Substitutions in a minibinder against a Bacteroidota response regulatory domain

The starting design is a 65-residue minibinder that lays two helices against its target, a response regulatory domain-containing protein from Bacteroidota. The target sequence may be only one domain of that protein. All structures and binding effects described here are computed, not measured.

Target sequence: MEETKNIINKIKIILVDDSEAFRICMKRFLEAEFNAEIIGEAANGIEFLKLKNIFYVDVVLMDLMMPEKGGYETTFEATSKYQNVKIIAVTNQYEIAYLNEILEAGFKACVFKNNFFNEIIPTINKVMNGEYYVPDTIKI

Starting design: QLAPGRTPEERQRFRIELFLDVIRALERKIAYSRAHGPDVGATRSDVEFYPVLKATYARLVAEAQ

Backbone model:
């Protein structure tokens, strides 16, 4: 007997950010405006890496600056363990981010929190198609 | 039709209402932390997100009528 899968091709997403308010905002936004299902949440990299359902995820939205274990180290470990996981950095526009660090950690994209409602859905679609995205302001 | 999809106006209204709901929840969490100490209520990341969300909300409201 099969569980009801998302037969309408919902994109399965995990949210990793220590702000509950941000996770609620993003979840409600994605579930209303995009064909997405939030299948997991974590407040830091340690909690994320303990989740049992990472194998099933299509895209992880990962904050860069979190207590305990940050987004760079977490993404490096996750992409080493899970060949198909696609991880998008979602971070504050005032944080310094360098392109080489993003790529070396294994991120597929970076989106800033101040404009996520315009950028996140197109970015998810790009990443699902095997493309990369970083804002022009990311430093080399 | 007039189909089950959202019009641009309905999408804009949804975004405004969502961001206001989250702003109100953040304000309650921040007020609770101020009253009861930093170990409860809003986290530092909640406090950092609050001004970003308020600015986003203000832009959305300005773009709407």
């Amino acid at each position: 007997m099969e569980e009801t899968k998302n037969i309408i091709n919902k994109i399965k997403i995990i949210l990793v950010d220590d702000s509950e308010a941000f996770r609620i905002c993003m979840k409600r936004f994605l579930e209303a405006e995009f064909n997405a299902e939030i299948i997991g949440e974590a407040a830091n990299g340690i909690e994320f890496l303990k989740l049992k359902n990472i194998f099933y995820v299509d895209v992880v939205l990962m904050d860069l600056m979190m207590p305990e274990k940050g987004g760079y180290e977490t993404t490096f470990e996750a992409t080493s363990k899970y060949q198909n996981v696609k991880i998008i950095a979602v971070t504050n526009q005032y944080e310094i981010a360098y392109l080489n660090e993003i790529l070396e950690a294994g991120f597929k994209a970076c989106v800033f929190k101040n404009n996520f409602f315009n950028e996140i859905i197109p970015t998810i679609n790009k990443v699902m198609n095997g493309e990369y995205y970083v804002p022009d302001t990311i430093k080399i | 039709q007039l189909a089950p999809g959202r019009t641009p106006e309905e999408r804009q209204r949804f975004r405004i209402e969502l961001f206001l709901d989250v702003i109100r929840a953040l304000e309650r969490k921040i007020a609770y932390s101020r009253a009861h100490g930093p170990d409860v209520g809003a986290t530092r990341s909640d406090v950092e997100f609050y001004p970003v969300l308020k600015a986003t909300y203000a832009r959305l409201v300005a773009e709407a009528q």

Binder helix 1 runs along a target helix, setting Leu18, Phe19, Val22 and Leu26 against a largely nonpolar strip that includes target Ala21, Cys25 and Phe29. Salt bridges flank this strip, from binder Arg15 to target Glu33 and from binder Lys29 to target Glu20. Binder helix 2 reaches from the loop at target Asp18 and Ser19 across to target Phe117. Every substitution is in the binder, and each round is compared with the working design, the best so far.

Round 1. After Arg15→Leu/Glu48→Arg, the binder is predicted to bind far more loosely. Arg15 in helix 1 pairs with target Glu33 and lies against target Phe29 and Phe117, while Glu48 in helix 2 only grazes target Asn92. Leucine cannot form the salt bridge, but the variant has no reliable placement to show which change matters. The starting design remains the working design.

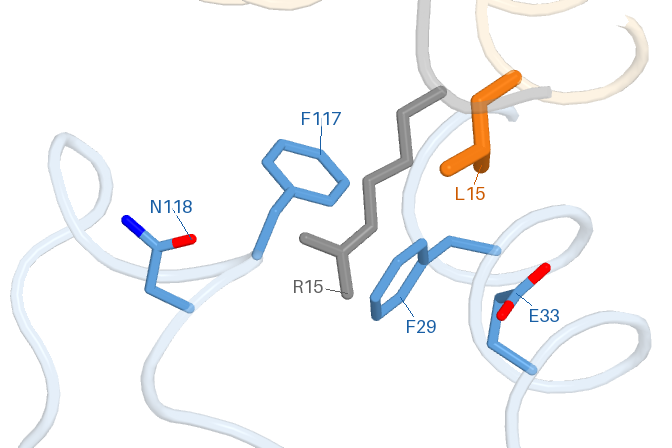
Arg15→Leu near target Phe29, Glu33 and Phe117, with the old side chain gray, the new one orange and target residues blue. In every panel, a dashed line is a polar contact in that particular model; the discussion ignores those that don't recur across predictions.

Round 2. Under Arg6→Leu/Ser45→Phe, computed affinity drops sharply, and the pair is discarded. Arg6 is a loop residue at the fringe of the interface, whereas Ser45 in helix 2 hydrogen-bonds to target Asp18. A bulky ring may suit this polar site poorly, though the variant's position is uncertain.

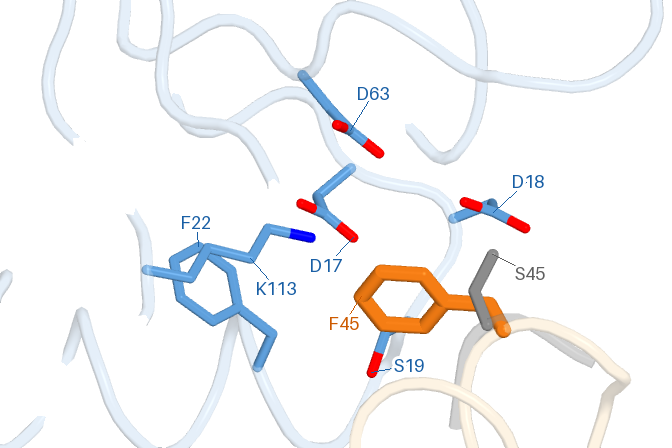
Ser45→Phe near target Asp18, Ser19 and Asp63, with the variant overlaid on the earlier design's pose.

Round 3. Leu18→Met/Asp46→Glu is predicted to be a large setback and is not kept. Leu18 rests on target Arg28 and Phe29, and Asp46 in helix 2 hydrogen-bonds to target Ser19 and the backbone of target Ala21. Longer side chains may upset either fit, but no dependable arrangement emerges to confirm this.

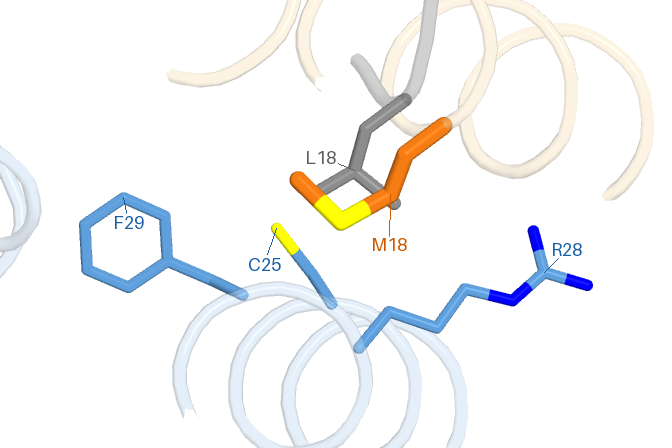
Leu18→Met beside target Cys25, Arg28 and Phe29.

Round 4. For Arg11→Leu/Thr56→Ile, the predicted effect on binding is favorable. Position 11 in helix 1 touches target Glu33 before and after. In helix 2, Thr56 meets target Phe117, while Ile56 also reaches target Asn114 and Phe116. Target Phe117 gains contact with binder Arg59 and loses it with binder Phe19. Better nonpolar coverage of this aromatic patch is a plausible cause, although neither substitution is tested alone. Both enter the working design.

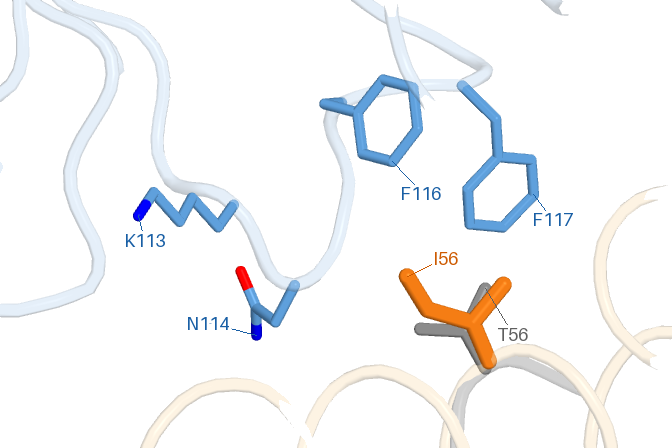
Thr56→Ile beside target Asn114, Phe116 and Phe117.

Round 5. Next to the working design, the Asp46→Pro/Arg59→Phe variant is expected to bind much worse, and it is dropped. Asp46 hydrogen-bonds to target Ser19 and the backbone of target Glu20 and Ala21, and Arg59 in helix 2 to target Asn114 and Asn115. Neither new side chain can make such bonds, and the variant cannot be placed with confidence.

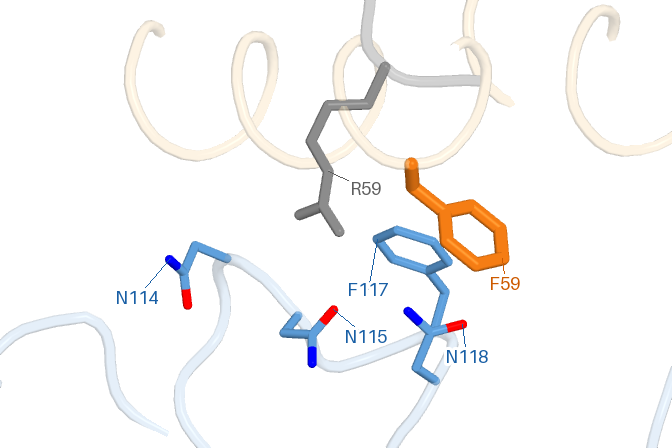
Arg59→Phe near target Asn114, Asn115 and Phe117, with the variant overlaid on the earlier design's pose.

Round 6. In the Asp21→Trp/Val52→Gln variant, the modelled hold on the target is far weaker. In helix 1, position 21 trades a salt bridge with target Arg28 for contact with target Ile24. In helix 2, position 52 keeps target Asn114 but loses target Lys113. Since binder Phe19, Asp46 and Phe49 also change contacts, the cause is hard to assign. Neither substitution is kept.

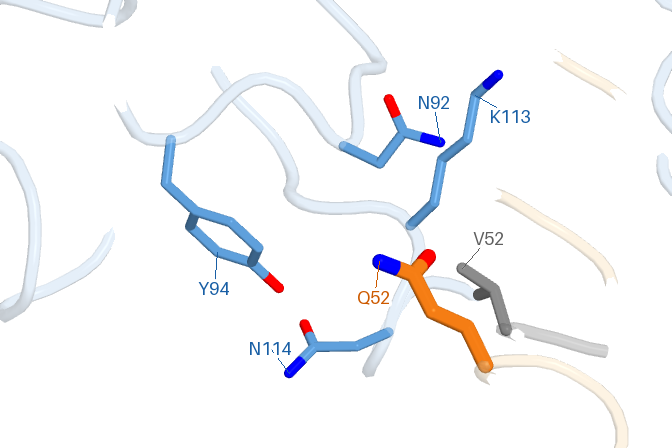
Val52→Gln beside target Asn92, Lys113 and Asn114.

Round 7. After Phe14→Tyr/Arg59→Pro, the binder is predicted to bind about as before. Tyr14 in helix 1 retains the contact with target Ala32 and adds a hydrogen bond to target Arg28. Pro59 gives up the arginine's contacts with target Asn114, Asn115 and Phe117, and binder Asp46 loses its bonds to the target backbone. Gains and losses may cancel, or each may be small. The working design stands.

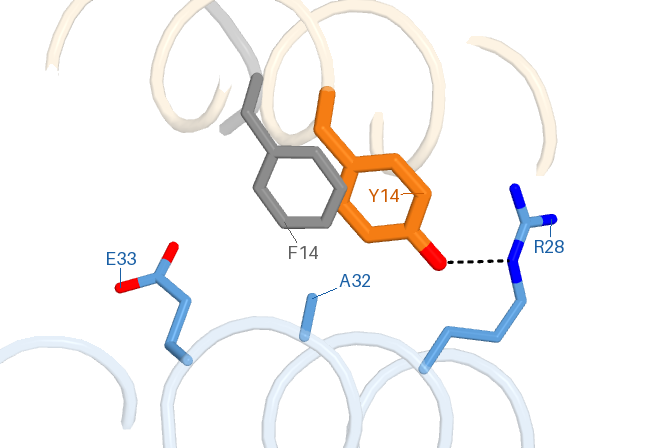
Phe14→Tyr beside target Arg28, Ala32 and Glu33.

Round 8. Under Leu2→Tyr/Phe19→Tyr, predicted affinity falls steeply, and the pair is set aside. Loop position 2 moves from brushing target Glu33 and Phe34 to resting on target Ile121. Position 19 stays on target Cys25 but exchanges target Phe116 for Phe117, while binder Lys29 and Asp46 lose polar contacts. One possible cost is a hydroxyl at position 19, in nonpolar surroundings.

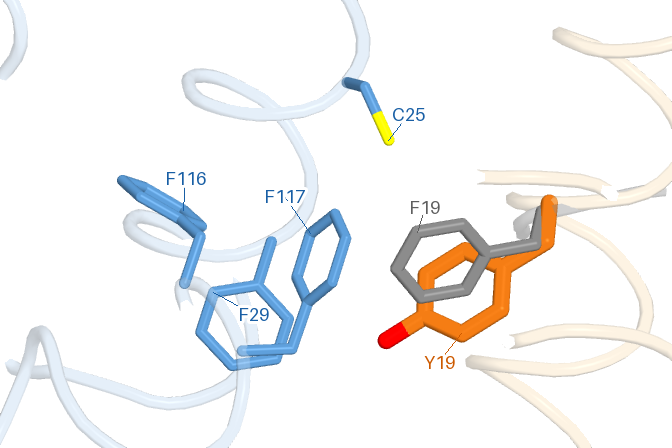
Phe19→Tyr among target Cys25, Phe29, Phe116 and Phe117.

Round 9. Asp21→Leu/Lys29→Val is computed to make little difference and is not carried forward. The helix 1 salt bridges to target Arg28 and Glu20 both disappear, with hardly any contact in their place. These bridges therefore seem to add little net stability, as is common for charges exposed to water, and losing the one at Asp21 probably does not explain round 6.

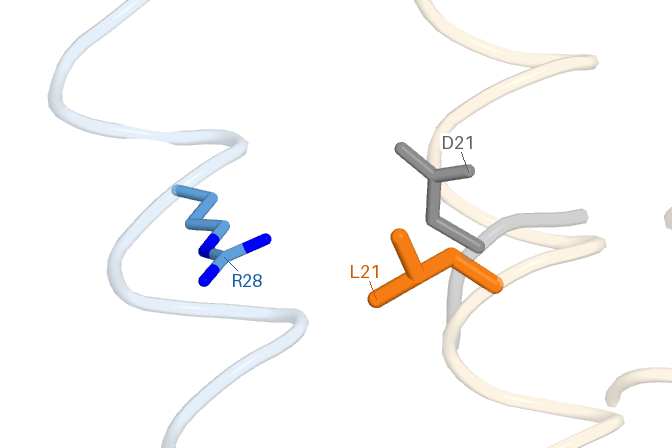
Asp21→Leu beside target Arg28.

Round 10. For Asp46→Glu/Leu53→Pro, the predicted effect is strongly unfavorable, and both are discarded. No trustworthy binding geometry is found. Leu53 only skims target Cys25, but proline could distort the middle of helix 2. Glutamate, as in round 3, may also be too long for the hydrogen bonds that Asp46 makes around target Ser19.

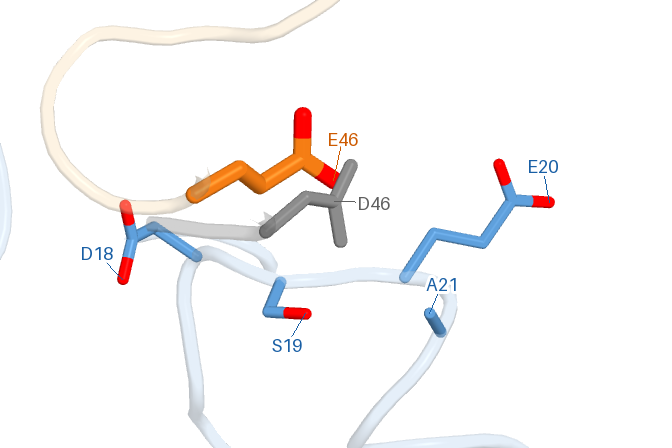
Asp46→Glu beside target Ser19, Glu20 and Ala21.

Round 11. Compared with the working design, the Arg15→Ile/Ile56→Met variant is predicted to bind far worse and is not adopted. It removes the charge facing target Glu33 and puts a more flexible side chain where Ile56 meets target Phe116 and Phe117. Its placement is too uncertain for contacts to explain the loss.

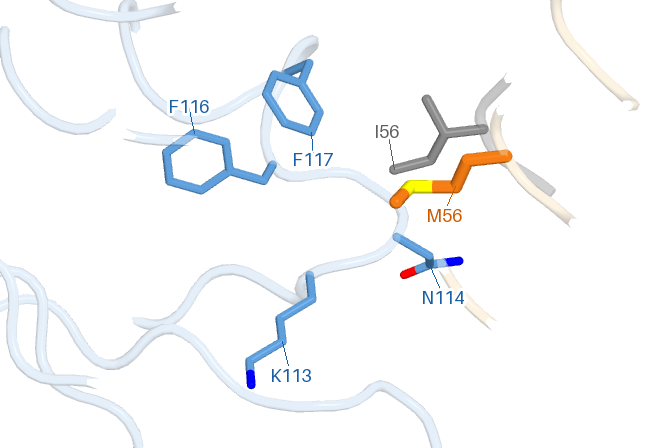
Ile56→Met near target Asn114, Phe116 and Phe117.

Round 12. In the Leu11→His/Arg15→His variant, the computed hold on the target is much weaker. Both histidines hydrogen-bond to target Glu33, and His15 still touches target Phe29, but the salt bridge is gone. Shorter and mostly uncharged, histidine may replace arginine poorly, though the contacts hardly account for so large a drop. The working design is unchanged.

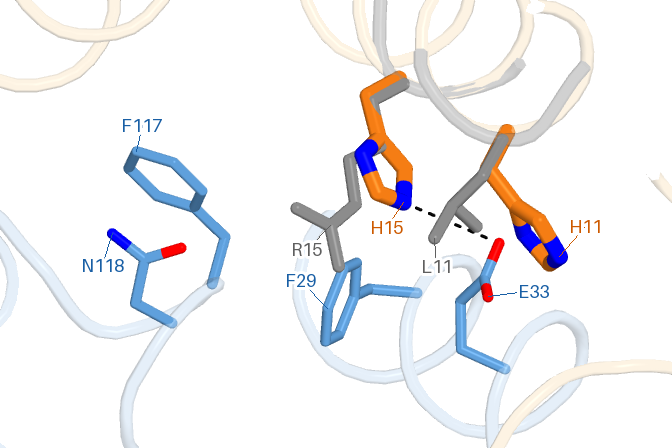
Leu11→His/Arg15→His beside target Phe29, Glu33 and Phe117.

Round 13. After Leu18→Val/Val22→Arg, the binder is expected to bind much more loosely, and the variant is dropped. Valine may fall short of target Arg28 and Phe29, while arginine brings bulk and charge to where Val22 meets target Ala21 and Cys25. Both explanations are tentative, since the modelled complex is unreliable.

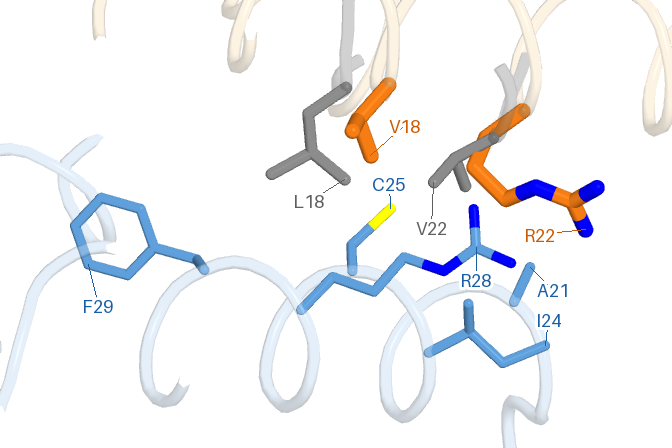
Leu18→Val/Val22→Arg near target Ala21, Cys25, Arg28 and Phe29.

Round 14. Under Arg6→Tyr/Arg15→Ile, modelled affinity goes down sharply, and neither change is kept. Loop position 6 loses its faint contact with target Ala32. Ile15 keeps target Phe29 but no longer reaches target Glu33, and binder Leu18, Asp21 and Asp46 also lose contacts. With rounds 1 and 11, this suggests that a shorter aliphatic side chain serves position 15 poorly.

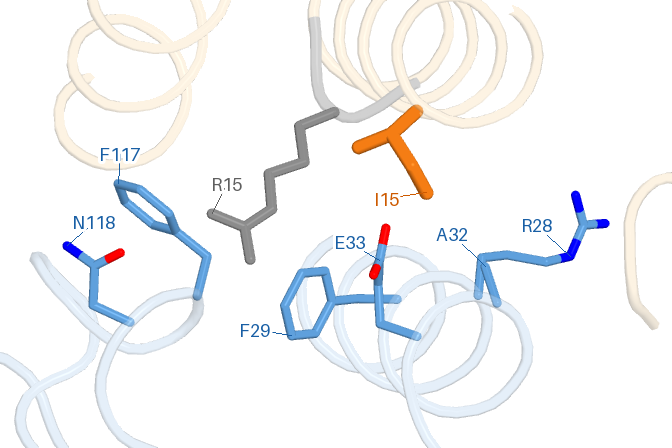
Arg15→Ile near target Phe29, Ala32 and Glu33.

Round 15. Arg15→Phe/Lys29→Leu is predicted to be roughly neutral, so the working design stands. The salt bridges to target Glu33 and Glu20 are lost, and Leu29 makes no lasting contact. Phe15, however, spreads across target Arg28, Phe29, Ala32 and Glu33, and among other shifts binder Ser45 gains a hydrogen bond to target Asp63. Broad packing at position 15 may make up for the missing charge.

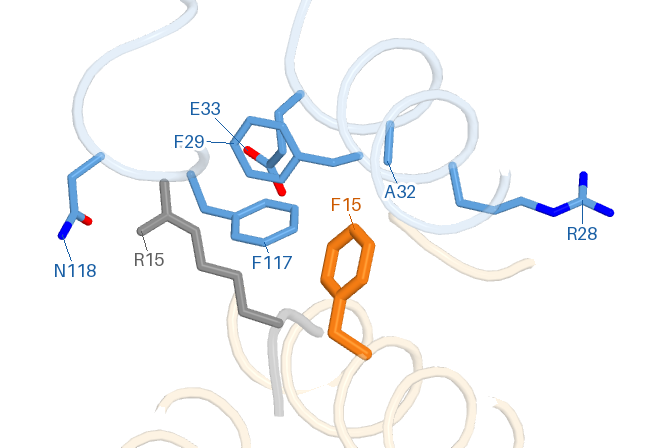
Arg15→Phe beside target Arg28, Phe29, Ala32 and Glu33.

Round 16. For Leu11→Arg/Val22→Ile, the computed effect on binding is favorable. The restored Arg11 only brushes target Glu33, on which Leu11 rests. Ile22 keeps valine's contacts with target Ala21 and Cys25 and adds target Ile24, while binder Phe19 gains target Phe29 and Phe117. The extra carbon plausibly fills out the nonpolar interface, though its effect is not isolated. Both substitutions enter the working design.

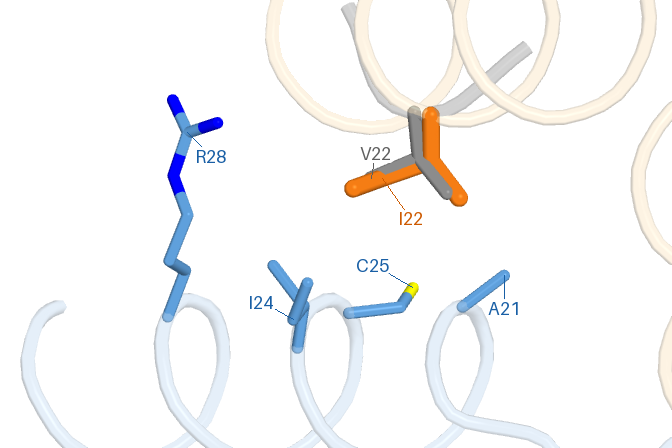
Val22→Ile beside target Ala21, Ile24 and Cys25.

The best design overall is the round 16 variant: QLAPGRTPEERQRFRIELFLDIIRALERKIAYSRAHGPDVGATRSDVEFYPVLKAIYARLVAEAQ

Because position 11 returns to arginine, it differs from the start only by Val22→Ile/Thr56→Ile. Together these give far better predicted binding than the starting design, with a confidently modelled interface.

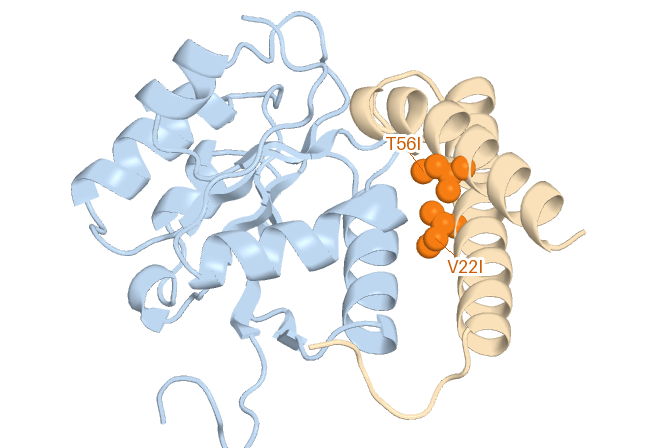
The final complex, with the target pale blue, the binder pale orange and the Val22→Ile/Thr56→Ile side chains as orange spheres.

Against this target, the predictions favor close nonpolar packing on two adjoining patches. Binder Leu18, Phe19, Ile22, Leu26 and Phe49 cover the target helix from Ala21 to Phe29, while binder Phe19, Ile56 and Leu60 cover the patch at target Phe116 and Phe117. Isoleucines at binder positions 22 and 56, which keep the original branching and add a little nonpolar bulk, are the preferred combination.

Around this core, the predictions favor keeping the short, polar Ser45 and Asp46 at target Asp18 and Ser19. Binder position 15 appears to need a large side chain spanning target Phe29 and Glu33, either arginine or possibly phenylalanine. The salt bridges of binder Asp21 and Lys29 and the contacts of binder Arg59 seem more dispensable.

The disfavored variants carry leucine, isoleucine or histidine at binder position 15, replacements for Leu18, Ser45 or Asp46, added polarity at 19, 22 or 52, tryptophan at 21, proline at 53 or methionine at 56. Each is tested only alongside another substitution, so these are reasons for caution rather than firm rules.